The target is an HTH lysR-type domain-containing protein from Pseudomonadota, part of a family of DNA-binding transcriptional regulators.

Target sequence: MMAGRFPPLSTLRAFEAAARHLSFTQAAAELFMTQAAINHQIKTLEEWLGLKLFRQMNRRQLLTDKGQAYMAPIQDAL

The binder is a nanobody, a single antibody domain that reaches its target mainly through three loops, CDR1 to CDR3. Residues are numbered sequentially along each chain as shown.

Starting binder sequence: QVQLVESGGGSVQAGGSLRLSCVASGDTLRIPIFGWFRQAPGKEREGVAALIVDNGRTYYADSVKGRFTVSLDNAKNTVYLQMNSLKPEDTALYYCAAERSRDPGGIYDRGIFYWGQGTQVTVSA

A model of the two together, with the target as the first chain:
């Protein structure tokens, strides 16, 4: 039903790097972007999906249940 | 304000080596990421290497992996780019970049890159 539609590729790459590191700083360094640009890409992906993929707890980035569930499909799409 | 000054560029034959330096001065206490970027004539600026200050992790563009090494000397506030096995394709203006957080502590904190003026690297066949 939903096959063949994907959010912008840059948002998927930002999510994959940030999720793999659990760190927007490390994702930013890996992708040669600012941390602000990573945040923007993640927010854009979350708006496209209509759900949150990350939550912040005590200055740490954690995956939500949906974030964890989307990890493998997004990695496969890349 | 952060000021970045690159040096160490020059001309070298293919297969040679160069070491670029970037001295950071001013308000340098809150720099989480240093990076090296390059721009060849007629091309967009591209990331080359990055280093995270807190943990020393480094990242490289695929085109330079195994040939370039980024490092930081905290005592001198100096970032280096060691470039080995240089190729004509590496010819470009090389820029040092530093990311700084605009507002400490916020989840919507917006870092910006500060840039040096660049140092030219020319690799002849």
């Amino acid at each position: 039903m939903m096959a063949g539609r994907f959010p912008p590729l840059s948002t998927l790459r930002a999510f994959e790097a940030a999720a793999r590191h659990l760190s927007f700083t490390q994702a930013a360094a890996e992708l040669f972007m600012t941390q602000a640009a990573i945040n923007h890409q993640i927010k854009t992906l979350e708006e496209w999906l209509g759900l949150k993929l990350f939550r912040q707890m005590n200055r740490r980035q954690l995956l939500t249940d949906k974030g964890q569930a989307y990890m493998a499909p997004i990695q496969d799409a890349l | 304000q952060v000021q970045l000054v690159e040096s160490g560029g020059g001309s070298v034959q293919a297969g040679g080596s160069l070491r670029l330096s970037c001295v950071a001065s001013g308000d340098t206490l809150r720099i989480p990421i240093f990076g090296w970027f390059r721009q060849a004539p007629g091309k967009e600026r591209e990331g080359v290497a990055a280093l995270i200050v807190d943990n020393g992790r480094t990242y490289y563009a695929d085109s330079v992996k195994g040939r370039f090494t980024v490092s930081l000397d905290n005592a001198k506030n100096t970032v280096y780019l060691q470039m080995n096995s240089l190729k004509p394709e590496d010819t470009a203006l090389y820029y040092c970049a530093a990311e700084r957080s605009r507002d400490p502590g916020g989840i919507y904190d917006r870092g910006i890159f500060y840039w040096g003026q660049g140092t030219q690297v020319t690799v002849s066949a």

Every structure here is modelled, and each verdict on binding comes from a computed judgement of the interface, not a measurement.

In the starting model, the nanobody sits against helices and a connecting loop of the target. From CDR1, Ile33 lies on the target's Thr25 and Ala29. From CDR2, Ala50 meets Ala29 and Phe32, Ile52 covers Thr25, Gln26 and Ala29, and Tyr59 rests on His21, Ala29 and Glu30 while hydrogen bonding to Gln26. From CDR3, Glu99 grips Gln35 through hydrogen bonds to its side chain and backbone, Phe113 covers Met33 and Thr34, and Ile107 touches Gln56. The framework residue Phe37 adds contact with Phe32. This design is the first baseline; a variant replaces it only if predicted to bind better.

## Variant 1: Y59L/E99Q

Two swaps are made together. Y59L replaces the CDR2 tyrosine that covers His21, Ala29 and Glu30 and bonds to Gln26. E99Q replaces the CDR3 glutamate that holds Gln35 and also touches Thr34.

The short version for Y59L/E99Q: likely much worse binding. The baseline stands. The model finds no dependable placement for the variant, so its new contacts cannot be read. A plausible reason is that leucine cannot replace tyrosine's side-chain hydrogen bond, while glutamine gives up glutamate's negative charge; the pair does not show which matters more.

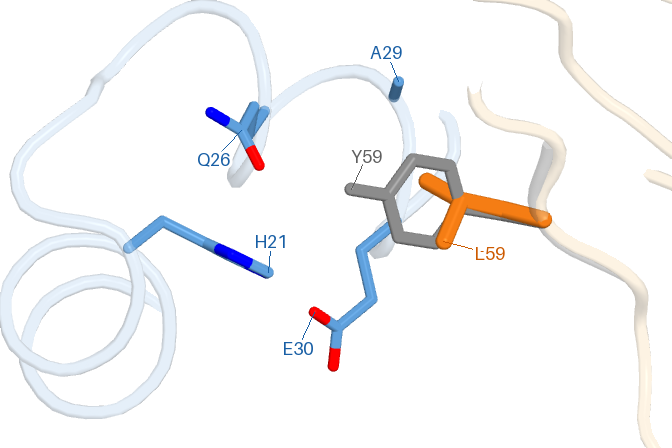
Close-up of Y59L laid onto the earlier design's pose, with the old side chain gray, the new one orange, and the target's His21, Gln26, Ala29 and Glu30 blue. These views use one predicted model apiece and draw its polar contacts as dashes; the text goes by what most predictions agree on, which may be fewer bonds.

## Variant 2: I52Q/Y59H

Here I52Q changes the CDR2 isoleucine lying on the target's Thr25, Gln26 and Ala29, and Y59H changes the neighboring tyrosine, with its contacts to His21, Ala29, Glu30 and Gln26.

As long as I52Q/Y59H is included, the binder is predicted to underperform the baseline by a wide margin, so neither swap is kept. Again the model gives no reliable pose. Glutamine is polar where isoleucine is greasy, which probably suits the surface around Ala29 less well, but the histidine may be equally to blame.

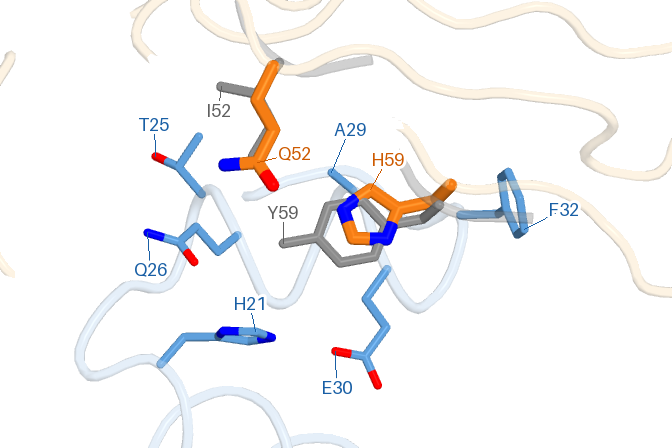
Close-up of I52Q and Y59H beside the target's His21, Thr25, Gln26, Ala29, Glu30 and Phe32.

## Variant 3: A50V/Y59D

A50V enlarges a small CDR2 residue that touches the target's Ala29 and Phe32. Y59D puts an acid in place of the tyrosine beside His21, Gln26, Ala29 and Glu30.

Introduce A50V/Y59D and what you get is a steep predicted decline in binding. The baseline is unchanged, and the variant's placement is too uncertain to interpret. One likely problem is charge: aspartate brings a negative group to a spot where tyrosine had rested against the target's own negative Glu30. The effect of A50V cannot be separated from it.

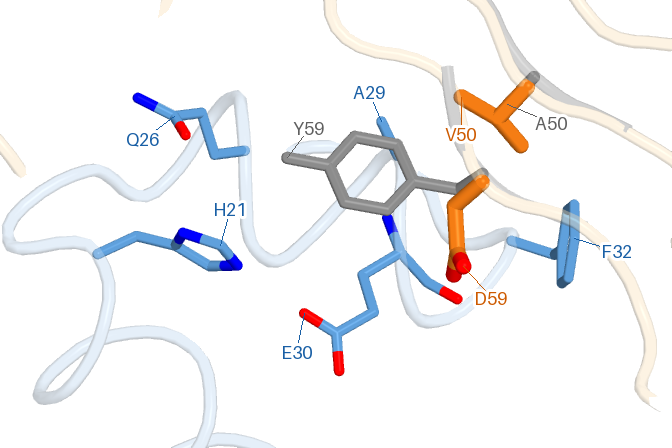
Close-up of Y59D and A50V laid onto the earlier design's pose, near the target's His21, Gln26, Ala29, Glu30 and Phe32.

## Variant 4: E99D/G106E

E99D shortens the CDR3 acid that bonds to Gln35 and touches Thr34. G106E adds a side chain at a glycine with no lasting target contact.

Entry note: the E99D/G106E variant of this binder is predicted to bind the target more tightly than the baseline. Both swaps carry forward. Asp99 keeps the hydrogen bonds to Gln35's side chain and backbone, though it no longer rests on Thr34, and Glu106 only grazes Gln56. Ile33 now also reaches Gln35, while Tyr59 loses His21. Aspartate probably works because it preserves the acid, but the gain belongs to the pair.

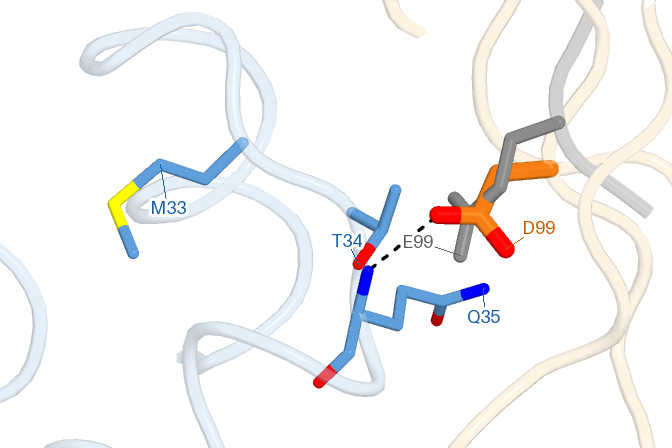
Close-up of E99D beside the target's Met33, Thr34 and Gln35.

## Variant 5: Y59V/D99T

Y59V trims the CDR2 tyrosine, which in the new baseline covers Ala29 and Glu30. D99T replaces the aspartate bonded to the target's Gln35.

The short version for Y59V/D99T: likely far worse binding. The baseline holds, and no trustworthy pose emerges. Valine is smaller than tyrosine and has no polar group, and threonine has no charge, so both contact points are probably weakened. Their separate costs remain unknown.

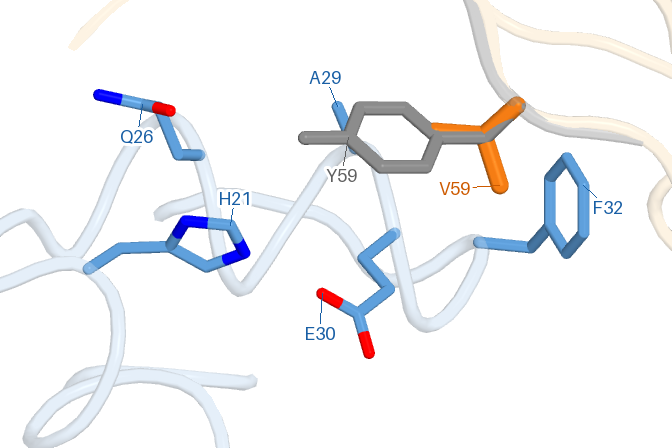
Close-up of Y59V laid onto the earlier design's pose, with the target's His21, Gln26, Ala29, Glu30 and Phe32.

## Variant 6: D99A/D109N

D99A removes the acid that bonds to the target's Gln35. D109N alters another CDR3 aspartate, whose backbone hydrogen bonds to Asn39.

As long as D99A/D109N is included, the binder is expected to fall far short of the baseline, which therefore stays. The variant's pose is again unresolved. Alanine has no side-chain group able to hydrogen bond to Gln35, a likely source of trouble, although D109N may contribute.

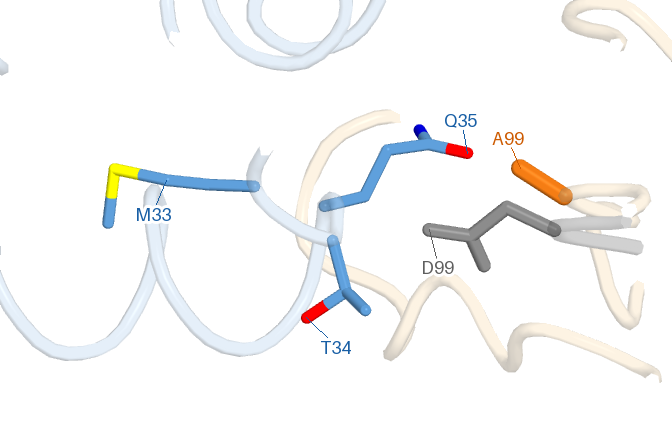
Close-up of D99A beside the target's Met33, Thr34 and Gln35.

## Variant 7: N55V/Y59N

N55V changes a CDR2 asparagine that just brushes the target's Gln26. Y59N replaces the tyrosine lying on Ala29 and Glu30.

Introduce N55V/Y59N and what you get is a predicted decline in binding, so the baseline remains. This time the pose is readable. Asn59 hydrogen bonds to the backbone of Ala29 and Glu30 and touches Glu30 and Phe32, whereas Val55 makes no lasting contact. Valine's lack of polarity beside Gln26 may explain part of the loss, but the pair leaves that open.

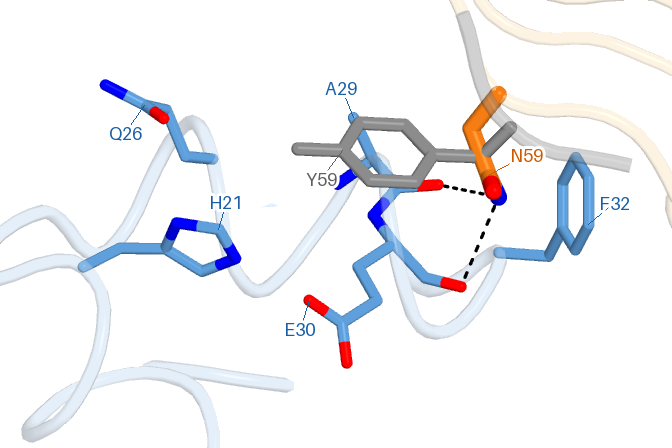
Close-up of Y59N with the target's His21, Gln26, Ala29, Glu30 and Phe32.

## Variant 8: R110Q/G111S

R110Q replaces a CDR3 arginine that lies on the target's Ala36 and Asn39 and pairs backbone to backbone with Ala36. G111S adds a small polar side chain where glycine skims Gln35.

Entry note: the R110Q/G111S variant of this binder is predicted to bind the target about as tightly as the baseline, which is retained. Gln110 loses its predecessor's contacts, while Ser111 hydrogen bonds to the backbone of Gln35 and Ala36. Ile107 also lets go of Phe54 and Arg55. The new polar contacts may offset the losses.

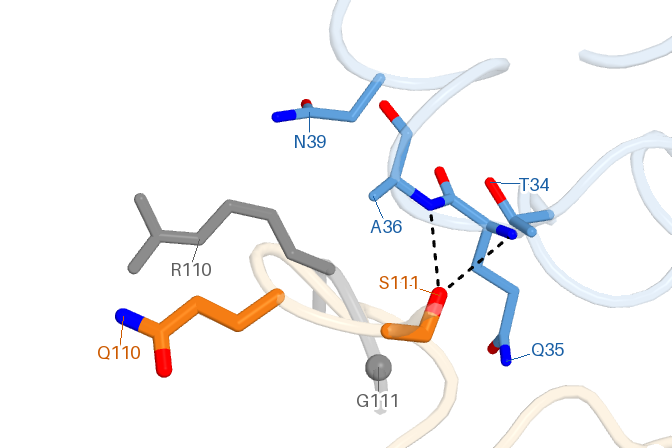
Close-up of R110Q and G111S beside the target's Thr34, Gln35, Ala36 and Asn39.

## Variant 9: Y59N/Y108N

Y59N returns with a different partner. Tyr59 covers the target's Ala29 and Glu30; Y108N replaces a CDR3 tyrosine resting on Phe24, Asn39 and Lys43.

The short version for Y59N/Y108N: likely no real change in binding. The baseline stays. Asn59 again bonds to the backbone of Ala29 and Glu30, while Asn108 has no steady contact. Asparagine's polar side chain probably makes up for some of the lost tyrosine surface at position 59, and the contacts of Tyr108 seem to matter little.

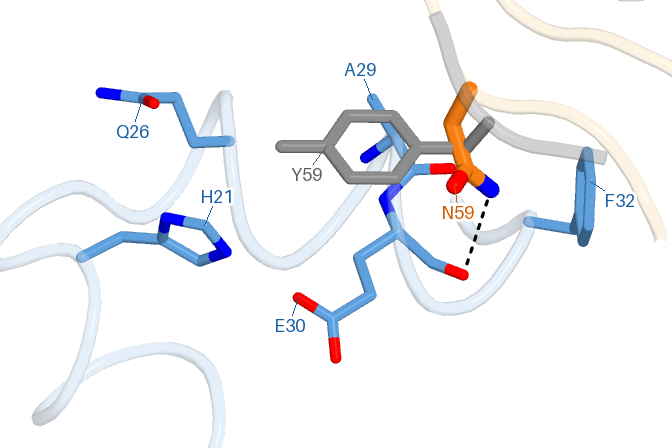
Close-up of Y59N, here paired with Y108N, beside the target's His21, Gln26, Ala29, Glu30 and Phe32.

## Variant 10: I107F/Y108W

Both swaps enlarge CDR3 side chains. Ile107 touches the target's Phe54, Arg55, Gln56 and Gln61, with a backbone hydrogen bond to Gln56; Tyr108 lies on Phe24, Asn39 and Lys43.

As long as I107F/Y108W is included, the binder is predicted to underperform the baseline, and neither swap is adopted. The pose shifts. Phe107 loses all its predecessor's steady contacts, and Trp108 settles on Ala36 and Asn39. The added bulk may not fit the earlier arrangement, though the shift prevents blaming one residue.

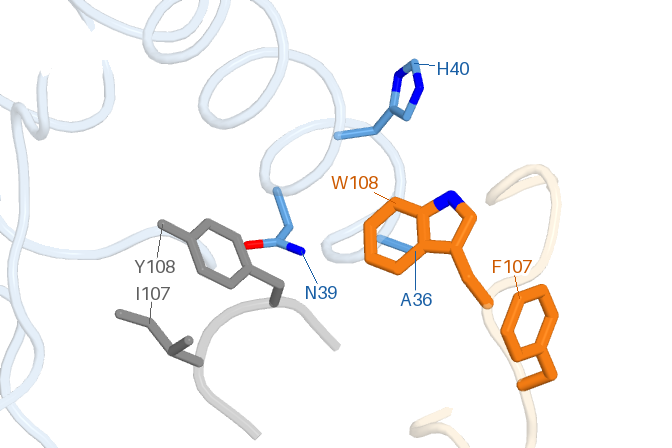
Close-up of I107F and Y108W, with the old binder laid onto the new pose, near the target's Ala36, Asn39 and His40.

## Variant 11: A50N/R110L

A50N changes the CDR2 alanine on the target's Ala29 and Phe32. R110L changes the CDR3 arginine on Ala36 and Asn39.

Introduce A50N/R110L and what you get is no predicted shift in binding worth the name; the baseline is kept. Asn50 retains both contacts and adds a side-chain hydrogen bond to the backbone of Ala29. Leu110 keeps the backbone pairing with Ala36 and its contact with Asn39. Ile33, however, loses Gln35, which may cancel the benefit of the new bond.

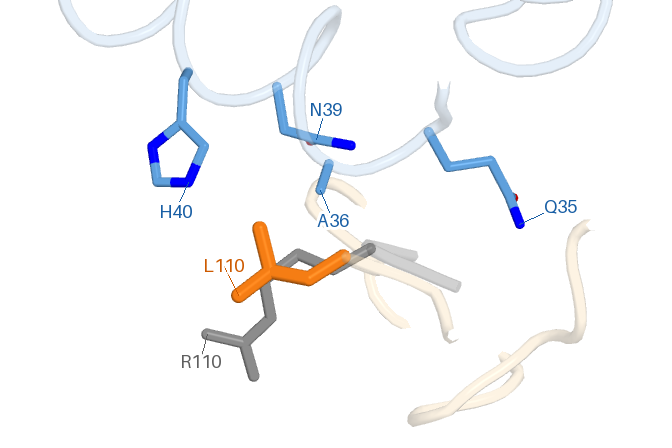
Close-up of R110L beside the target's Gln35, Ala36, Asn39 and His40.

## Variant 12: I33N/S101H

I33N places a polar residue where the CDR1 isoleucine covers the target's Thr25, Ala29 and Gln35. S101H enlarges a CDR3 serine that skims Gln35.

Entry note: the I33N/S101H variant of this binder is predicted to bind the target far less tightly than the baseline, which stands. Asn33 hydrogen bonds to the backbone of Thr25 but keeps only Ala29 from the old contact surface. His101 merely grazes Thr25 and Gln35, and Arg57 loses its hydrogen bond to Gln26. The likely lesson is that one polar bond does not repay the lost greasy contact, with S101H a possible accomplice.

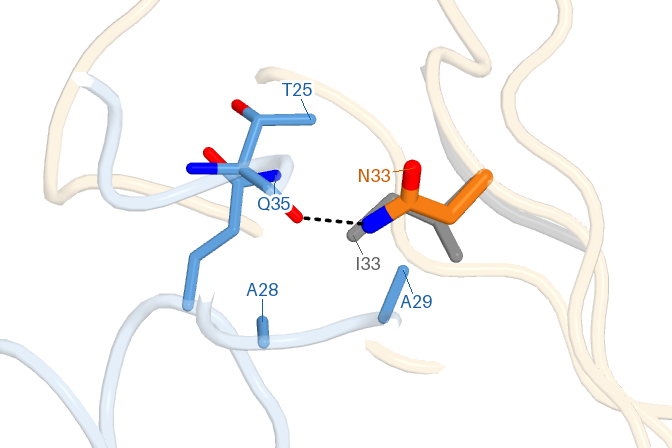
Close-up of I33N beside the target's Thr25, Ala28, Ala29 and Gln35.

## Variant 13: P32L/I52V

P32L changes the CDR1 proline resting on the target's Thr25. I52V trims the CDR2 isoleucine, which now covers Gln26 and Ala29.

The short version for P32L/I52V: likely better binding. Both swaps join the baseline. Leu32 only skims Thr25 and Gln35, and Val52 keeps Gln26 but not Ala29. Elsewhere, Asn55 gains a hydrogen bond to Gln26 and Tyr59 regains His21, while Arg57 loses its bond to Gln26. Valine at least preserves a greasy side chain, but these mixed contacts do not clearly explain the gain.

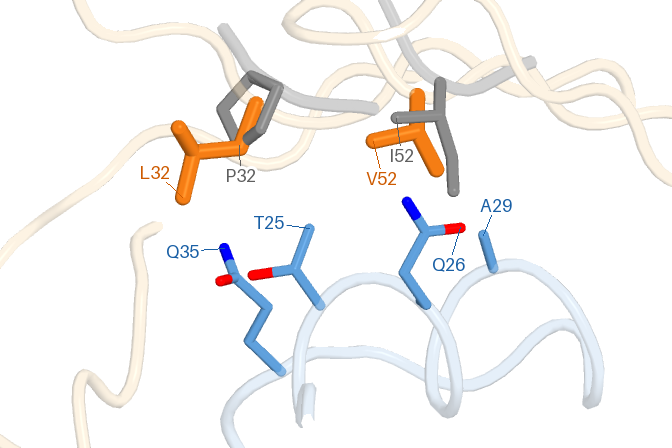
Close-up of P32L and I52V beside the target's Thr25, Gln26, Ala29 and Gln35.

## Variant 14: Y108M/G111P

Y108M replaces the CDR3 tyrosine that touches the target's Phe24, Asn39, Ile42 and Lys43 and hydrogen bonds to Glu46. G111P changes the glycine that skims Gln35.

As long as Y108M/G111P is included, the binder is predicted to track the baseline closely, so the baseline does not move. Met108 touches only Ala36, while Pro111 forms a backbone hydrogen bond to Thr34. Phe113 gains Phe32, but Asp99 gives up its contact with Gln35's side chain. Gains and losses plausibly balance.

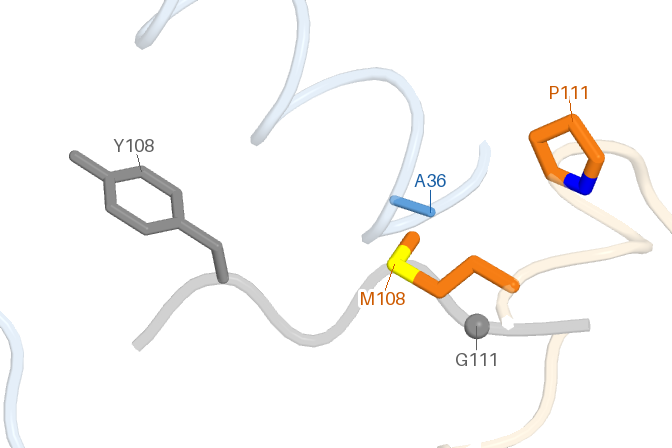
Close-up of Y108M and G111P, with the old binder laid onto the new pose, beside the target's Ala36.

## Variant 15: N55D/G111R

N55D turns the CDR2 asparagine bonded to the target's Gln26 into an acid. G111R puts a long, positively charged side chain where glycine skims Gln35.

Introduce N55D/G111R and what you get is a predicted improvement in binding, and both swaps enter the baseline. Asp55 keeps the bond to Gln26. Arg111 covers Ala36, Ala37 and His40, hydrogen bonds to His40, and makes a backbone bond to Thr34. Phe113 also gains Phe32. Arginine's length and polarity probably help it use this surface, though N55D may share the credit.

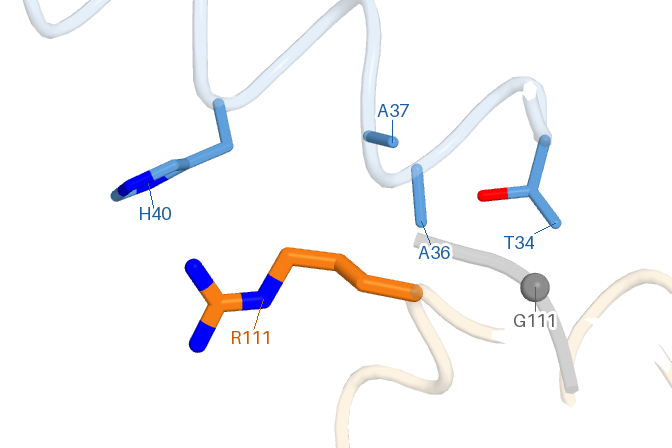
Close-up of G111R, with the old binder laid onto the new pose, beside the target's Thr34, Ala36, Ala37 and His40.

## Variant 16: D109N/R111G

D109N alters a CDR3 aspartate that only grazes the target's Ala36. R111G removes the arginine side chain that covers Ala36, Ala37 and His40.

Entry note: the D109N/R111G variant of this binder is predicted to bind the target less tightly than the baseline, so Asp109 and Arg111 remain. Asn109 gains a backbone hydrogen bond to Asn39, but Gly111 just brushes Gln35. Asp99 recovers Gln35's side chain, while Phe113 loses Phe32 and Met33. The missing arginine contacts are a likely cause, not an isolated one.

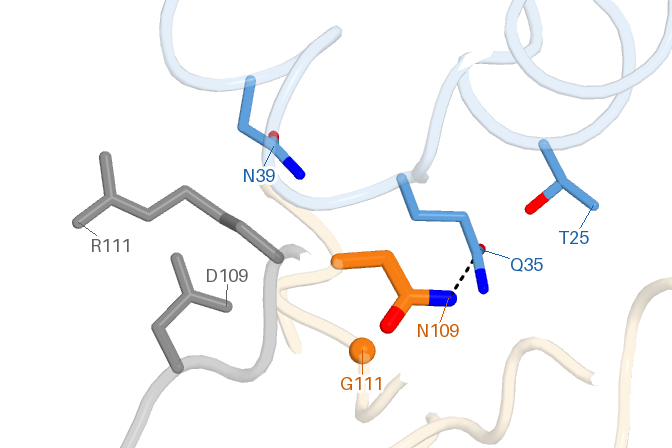
Close-up of D109N and R111G, with the old binder laid onto the new pose, near the target's Thr25, Gln35 and Asn39.

## Variant 17: R110M/F113I

R110M changes a CDR3 arginine that now only brushes the target's Thr34 and Ala36. F113I replaces the aromatic residue covering Phe32, Met33 and Thr34.

The short version for R110M/F113I: likely much worse binding. The baseline stays. Met110 rests on Ala36, but Ile113 keeps only Thr34, and Arg111 loses its backbone bond to Thr34. Isoleucine is greasy but not aromatic, and it probably covers this loop less fully than phenylalanine. R110M could still contribute.

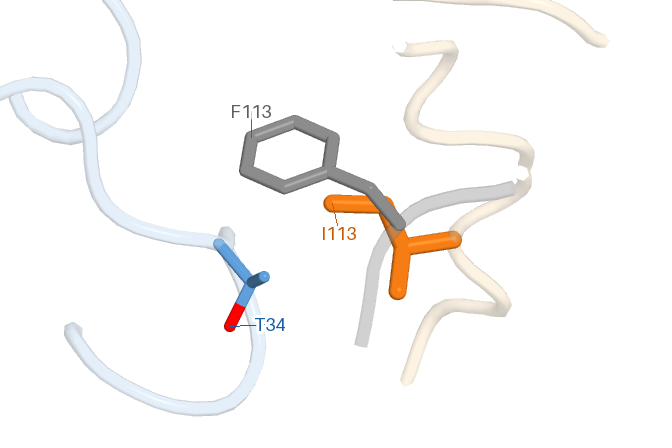
Close-up of F113I, with the old binder laid onto the new pose, beside the target's Thr34.

## Variant 18: R111P/F113W

R111P replaces the arginine on the target's Ala36, Ala37 and His40. F113W exchanges one aromatic residue for a larger one against Phe32, Met33 and Thr34.

As long as R111P/F113W is included, the binder is expected to perform about level with the baseline, which is therefore kept. Pro111 retains the backbone bond to Thr34 and contact with Ala37, but loses Ala36 and His40. Trp113 keeps all three of its predecessor's contacts, probably because it remains large and aromatic. Whether it offsets the loss of arginine is unresolved.

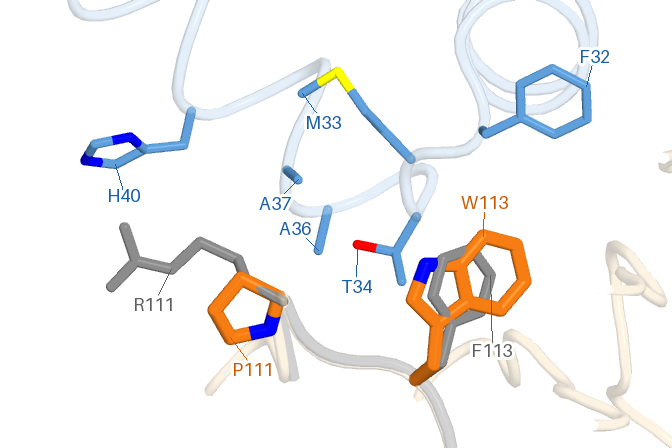
Close-up of R111P and F113W beside the target's Phe32, Met33, Thr34, Ala36, Ala37 and His40.

## The final design and its lessons

The best design overall is the baseline set by N55D/G111R, which also carries E99D, G106E, P32L and I52V. It is predicted to bind far better than the start, with a confidently modelled interface.

Final binder sequence: QVQLVESGGGSVQAGGSLRLSCVASGDTLRILIFGWFRQAPGKEREGVAALVVDDGRTYYADSVKGRFTVSLDNAKNTVYLQMNSLKPEDTALYYCAADRSRDPGEIYDRRIFYWGQGTQVTVSA

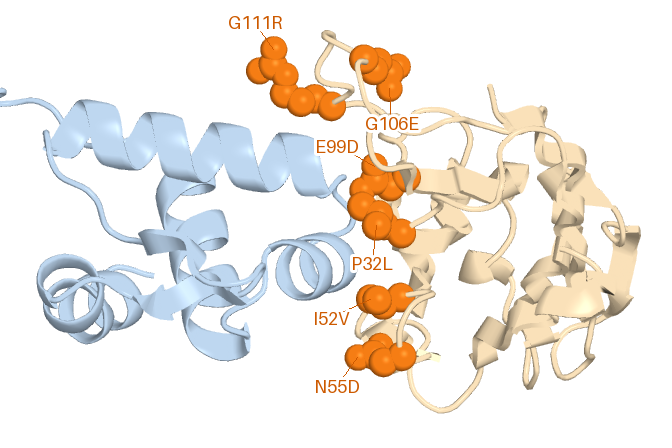
The whole final complex, with the target pale blue, the binder pale orange, and the side chains that differ from the start shown as orange spheres.

The predictions favor a binder that combines greasy contact with well-placed polar groups. At position 33, isoleucine covers the target's Thr25, Ala28 and Ala29; asparagine there accompanies a large loss. Position 52 appears to suit a greasy residue, with valine accepted and glutamine part of a failed pair. Position 50 tolerates asparagine, while valine's effect is unclear.

Tyrosine is the safest choice at position 59, where it covers His21, Ala29 and Glu30 and bonds to Gln26. Asparagine may serve, but leucine, histidine, aspartate and valine all appear in heavily weakened pairs. Position 55 seems to suit a polar residue that can bond to Gln26.

In CDR3, position 99 favors an acid facing Gln35, preferably aspartate; glutamine, threonine and alanine all accompany large losses. Position 113 calls for a large aromatic residue against Phe32, Met33 and Thr34. Arginine at 111 makes useful contacts with Ala36, Ala37 and His40, though proline may also be workable. Positions 108 and 110 look more forgiving.

The changes to avoid are those that strip the acid from 99, the aromatic ring from 113 or the greasy side chain from 33. Because the swaps came in pairs, these remain predicted preferences, not proven rules for single residues.